Side-chain swaps in a minibinder for a DUF4388 protein

The target is a DUF4388 domain-containing protein from Gemmatimonadota.

Target sequence: MPQPYISDSANLYRIETTRKAVILTMLGGEELRGNVFIHFSSYRPFELEDVSELLNADTPFFPLELENSEVILVSKERVAEAAADRGGDTSDQPPREEQTPTALLQVVLVGGEVRLGSIRLDAPPARARVLDYLNALTSRFLTLYTSNDARLINRSLIDRVRPLD

Starting binder: SEEEEEDAELRGMSPEELAAAIERYIETEAVKTNPNLSSALREIAELLRKDGSVKSEARFAFRQLRRKVQREIERRRQ

Predicted complex (target, then binder):
Amino acid sequence: MPQPYISDSANLYRIETTRKAVILTMLGGEELRGNVFIHFSSYRPFELEDVSELLNADTPFFPLELENSEVILVSKERVAEAAADRGGDTSDQPPREEQTPTALLQVVLVGGEVRLGSIRLDAPPARARVLDYLNALTSRFLTLYTSNDARLINRSLIDRVRPLD
Amino acid sequence: SEEEEEDAELRGMSPEELAAAIERYIETEAVKTNPNLSSALREIAELLRKDGSVKSEARFAFRQLRRKVQREIERRRQ
């Protein structure tokens, strides 16, 4: 088990060994499969960051380890979508997310592709909360959740959103 | 659990079977009297029939809408 970090160099060493599989769809349509490198979260002490946090950080590039072990540097603004397992568990238990307000969305992308999933709301429910959430979004990617997956969608590619619930 | 059995049944359906299940659910009183919900479910079913590769997402969306309907029914009884 990795030990708690006491320095930046220890953190960098751990990120060189912690990998998370993702599938990227680039703006040109190309699909890239590989691993991103996971650090400890800047926002949740003692937890590893998730892919959403990694890709929504301010840095414009990130390394991707391809299936042939080559590492390439990918521009975040050229990523249309990213998909990753949530690391979440079990169809047998209600996820903890059921205790957090969510909204189910239909998201239509430029070009007509459709995605379905939920966003996590962080304030008490109100009728216009999806619009307020979208208008307050400062991150590059909108994160949609399903039972087992997270899908990150470059918000610049979102044509329209229909709340389904 | 009951939700586990429903999810397992839905997971086993083809995209066409799932679309048909959604269309049947639209006809229930809880949904039929709710135009926004009916429209949302109909669009999910239509998407499934057009592009079966969205089955997993559609199954998730269908389950979520049923849960919200059930919670609303329970809220009104209280």
């Amino acid at each position: 088990m990795p030990q708690p970090y006491i320095s930046d160099s220890a953190n960098l060493y751990r990120i060189e060994t912690t990998r998370k599989a993702v599938i990227l769809t680039m703006l040109g349509g190309e699909e890239l499969r590989g691993n991103v490198f996971i650090h400890f979260s800047s926002y949740r002490p003692f937890e590893l960051e998730d892919v959403s946090e990694l890709l929504n950080a301010d840095t414009p590039f990130f390394p991707l380890e391809l299936e042939n072990s080559e590492v390439i540097l990918v521009s975040k603004e050229r990523v249309a979508e990213a998909a990753a397992d949530r690391g979440g568990d079990t169809s047998d238990q209600p996820p903890r997310e059921e205790q957090t307000p969510t909204a189910l969305l239909q998201v239509v992308l430029v070009g007509g592709e459709v995605r379905l999933g939920s966003i996590r709301l962080d304030a008490p429910p109100a009728r216009a909360r999806v619009l307020d959430y979208l208008n307050a979004l400062t991150s590059r990617f909108l994160t949609l959740y399903t039972s087992n997956d997270a899908r990150l969608i470059n918000r610049s590619l979102i044509d329209r959103v229909r709340p389904l619930d | 659990s009951e939700e586990e059995e429903e999810d397992a049944e839905l997971r086993g359906m083809s995209p066409e079977e799932l679309a048909a299940a959604i269309e049947r659910y639209i006809e229930t009183e809880a949904v039929k009297t709710n135009p926004n919900l009916s429209s949302a479910l109909r669009e999910i079913a239509e998407l499934l029939r057009k592009d079966g590769s969205v089955k997993s997402e559609a199954r998730f969306a269908f389950r979520q809408l049923r849960r919200k309907v059930q919670r609303e029914i329970e809220r009104r009884r209280q």

All structures and outcomes here were predicted computationally, and none has been tested by experiment.

N36Q, E43Y and A58R, applied to the starting design, yielded a much looser predicted binder. On the binder's fourth helix, E43 had hydrogen-bonded to target Q106 and formed a salt bridge with target R162, which tyrosine cannot do. The mutant had no reliable docking, leaving the responsible swap unclear.

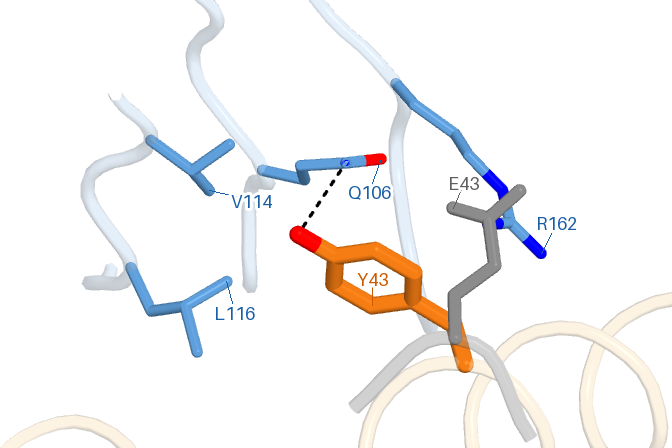
E43Y near target Q106, V114, L116 and R162, with the old side chain gray, the new one orange and target residues blue. Each close-up shows one of several predicted models, with close polar atoms joined by dashes; the text counts only contacts that most of the models share.

The next mutant combined E43R, F60Y, L65F and R67Q, which greatly weakened predicted binding. Its placement was uncertain, but the swaps removed the acid facing target R162 and the charge pairing with target E98, while enlarging two fifth-helix residues that had rested on target L104.

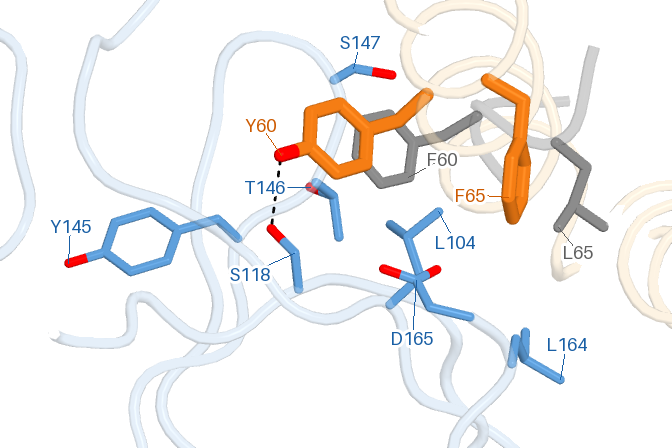
F60Y and L65F near target L104, S118, Y145 and D165.

S39P, A40L, E43Q and L65Y together probably lowered affinity sharply, according to the prediction, and no convincing complex emerged. Proline removed the hydroxyl available to target R162 and may have strained the helix. The larger residues at binder positions 40 and 65 may have crowded target L164 and L104.

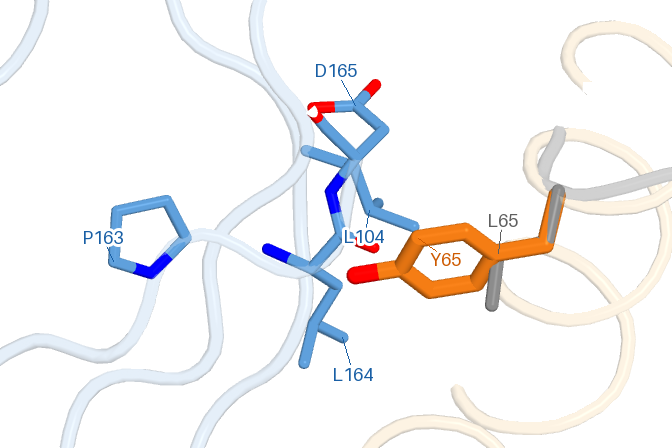
L65Y, laid onto the starting design's pose, near target L104, L164 and D165.

F60Y alone helped predicted binding, and this mutant became the current lead. The binder's phenylalanine had lain against target L104, G117, S118 and Y145 through S147. Tyrosine kept most of that packing and added a hydrogen bond to S118, suggesting that this partly polar patch suits a ring bearing a hydroxyl.

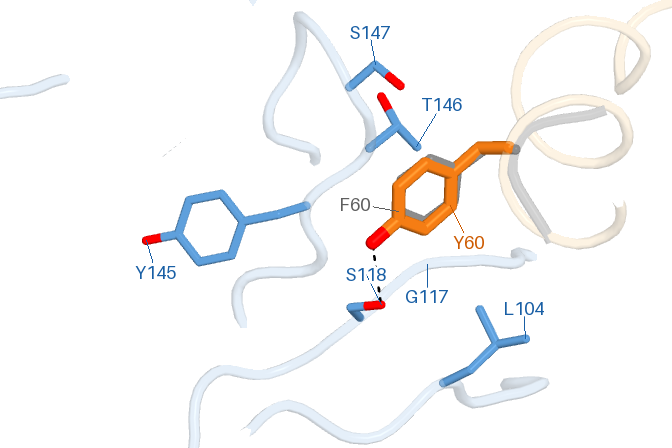
F60Y among target L104, G117, S118, Y145, T146 and S147.

With Y60G, the modelled complex weakened greatly. Glycine only grazed target S147, the binder shifted, and its E57 and L65 lost packing on target L116 and D165. A new hydrogen bond from binder Q64 to target S118 apparently could not replace the ring.

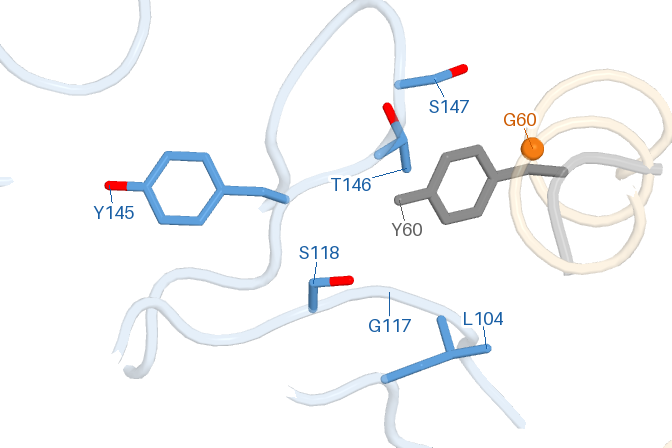
Y60G beside target L104, S118, Y145 and S147.

Applying A40R, E43Q, E57T and Y60W to the current lead yielded a far looser predicted binder with no dependable docking. Threonine gave up the charge that had paired binder E57 with target R151, and tryptophan lacked tyrosine's hydroxyl. Either could have mattered, as could arginine's bulk beside target L164.

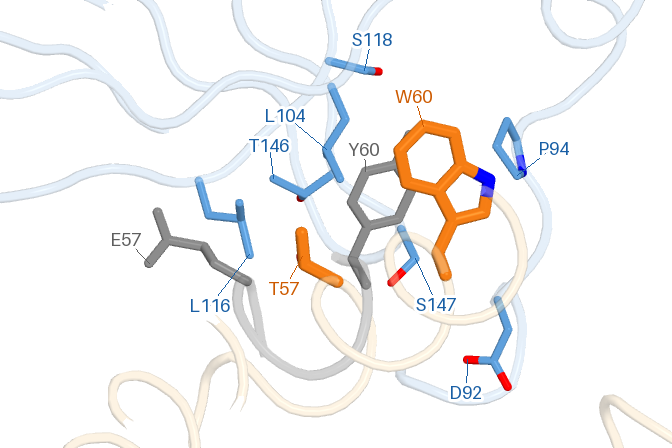
Y60W and E57T near target L104, L116, S118 and S147.

The effect of E43L, I44T, V54Q and R67M was to weaken predicted binding considerably. Binder L43 packed against target Q106 and R162, and Q54 reached the backbone of target V114. However, the hydrogen bond to Q106 and the salt bridge to target E98 disappeared, and the smaller, polar T44 scarcely reached target L164. Those losses may have outweighed the gains.

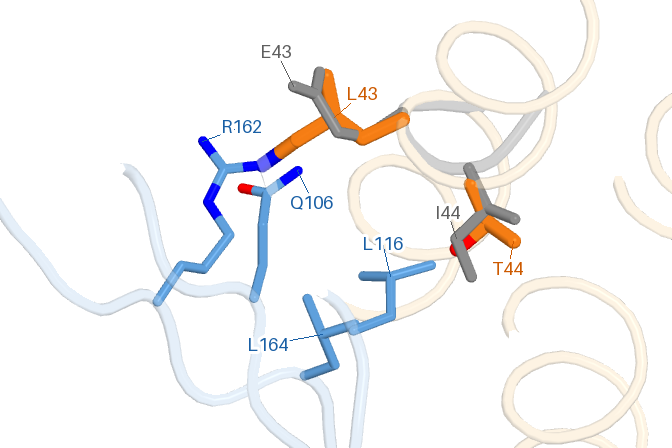
E43L and I44T near target Q106, R162 and L164.

L47F, Y60F and L65I were predicted to cut affinity steeply, leaving no trustworthy pose. Since the starting design had docked with F60, suspicion fell more on the binder's two leucines, whose replacements may have fitted poorly against target V114 and L116, or L104 and D165.

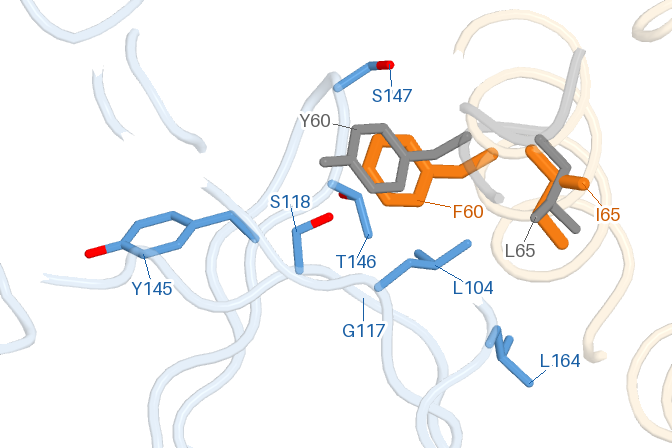
Y60F and L65I near target L104, S118, Y145 and L164.

For this binder, E9A, E43R, R63A and Q70E were roughly neutral for predicted binding. The binder shifted, its R43 packed against target R162 despite their like charges, and A63 lost the hydrogen bond to target S147. Neither E43 nor R63 appeared essential. The other two positions made no lasting target contact.

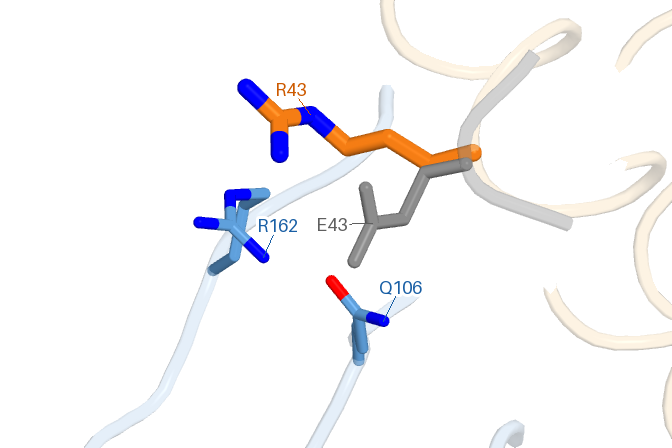
E43R beside target Q106 and R162.

Owing to K68R, the predicted complex weakened. The binder's lysine had only brushed target D165, whereas arginine formed a salt bridge with it and a hydrogen bond to target T102. These added contacts do not explain the decline.

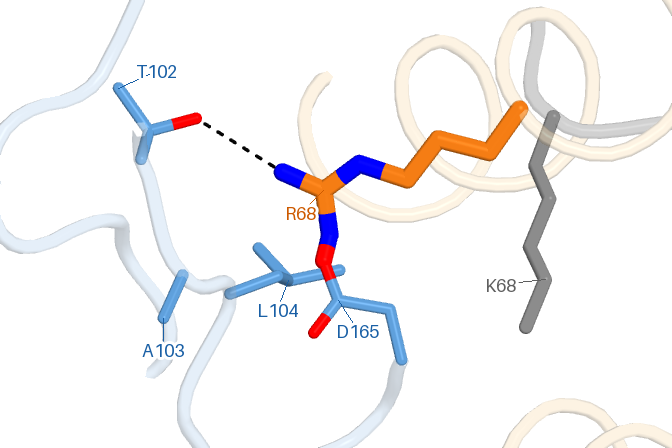
K68R near target T102, L104 and D165.

A58L, applied to the current lead, yielded a much looser predicted binder that could not be placed with confidence. The binder's alanine had sat just within reach of target L116. Position 58 probably has little room for more, consistent with the earlier mutant containing A58R.

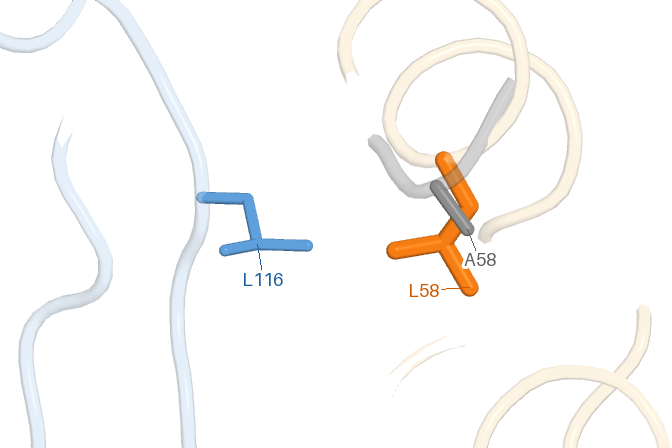
A58L beside target L116.

Together, D7N, E43V and E57D weakened predicted binding substantially. Binder V43 traded the hydrogen bond to target Q106 for packing on target R162. The shorter D57 kept the salt bridge to target R151 but no longer packed on target L116. N7 stayed off the interface, while binder R11 gained a salt bridge to target D92. No single swap could be blamed.

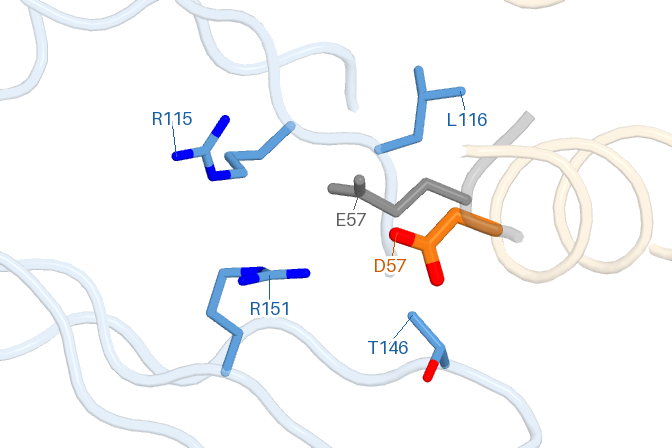
E57D near target R115, L116, T146 and R151.

According to the prediction, A40G, E43T, L47V and E57D probably left affinity about unchanged. The binder shifted, with T43 hydrogen-bonding to target R162 and packing on L164, V47 resting on target V114, and D57 meeting target T146 and R151. These contacts may have offset the hydrogen bonds lost by binder S39 and R63. E57D was therefore tolerable in some company.

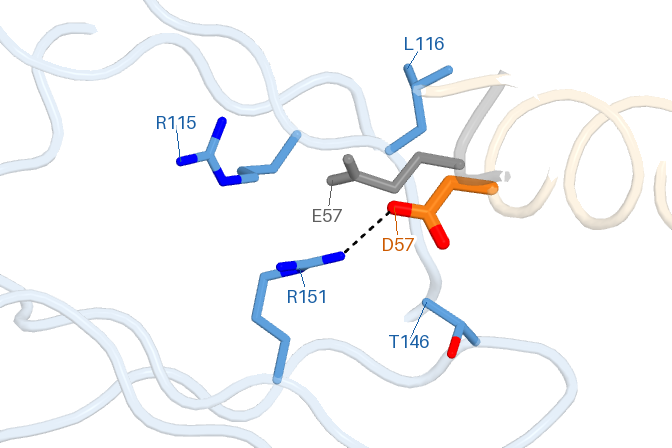
E57D with target L116, T146 and R151 nearby.

G12R, N36R and R66Y helped predicted binding, and all three were carried into the current lead. Binder N36 had made no lasting contact, but the longer arginine donated hydrogen bonds to the backbone of target P163 and D165, while binder R63 let go of target S147. R12 and Y66 had no stable target contacts, making R36 the likeliest contributor, though it was never tested alone.

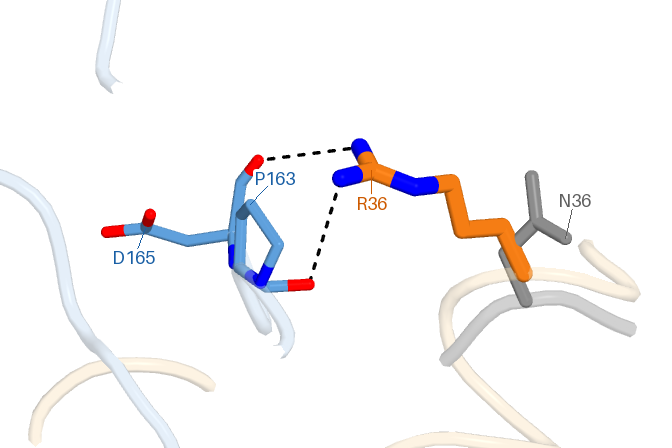
N36R beside target P163 and D165.

With E43V, L47V, V54R and Q64T, the predicted complex strengthened, and the swaps were kept. Binder V43 gave up a salt bridge to target R162 and packed on Q106, while V47 retained contact with target V114 and L116. From a binder loop, R54 hydrogen-bonded to the backbone of V114 despite the nearby positive charge of target R115.

Binder T64 packed on target L104, which glutamine had only skimmed. Elsewhere, binder I44 reached target L116 and R63 regained target S147, while E57 lost its salt bridge to target R151. Shorter side chains may have seated the helices better against the target's strands, but the credit belongs to the group.

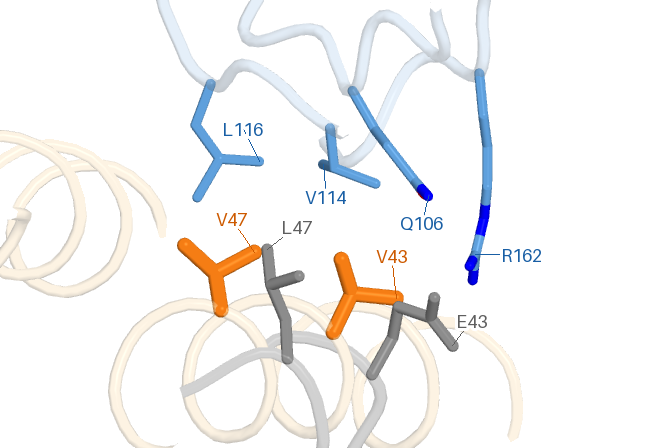
E43V and L47V near target Q106, V114, L116 and R162.

That mutant was the best overall, with a confidently modelled interface and far better predicted binding than the starting design. It carried G12R, N36R, E43V, L47V, V54R, Y60 in place of F60, Q64T and R66Y.

Final binder: SEEEEEDAELRRMSPEELAAAIERYIETEAVKTNPRLSSALRVIAEVLRKDGSRKSEARYAFRTLYRKVQREIERRRQ

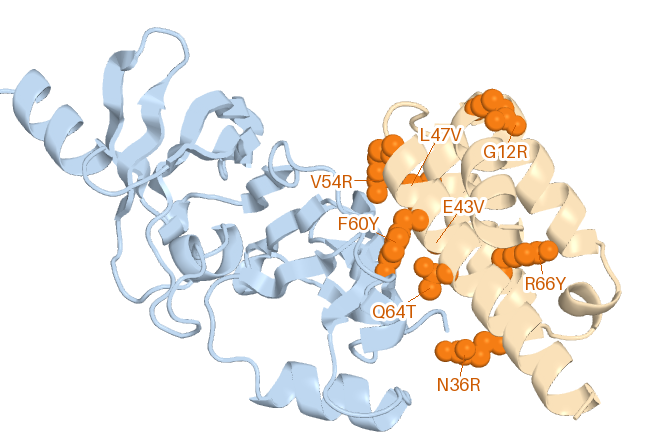
The final complex, with the target pale blue, the binder pale orange and side chains differing from the start as orange spheres.

The predictions favor a binder that covers the target's L104, V114 and L116 with modest side chains and anchors a tyrosine at position 60 beside target S118. In the best design, binder I44, V47, A61, T64 and L65 supplied that cover, with A40 against target L164 and V43 against Q106. Position 43 did not need an acid.

Around that core, the favored design used binder R36 and R54 to reach target backbone, E57 to lie along target L116, and S39 and R63 to hydrogen-bond to target R162 and S147. The predictions argue against glycine at binder position 60, bulk at 58 and arginine in place of K68. Replacing L65 or enlarging A40 also looked risky, though both were tried only alongside other swaps.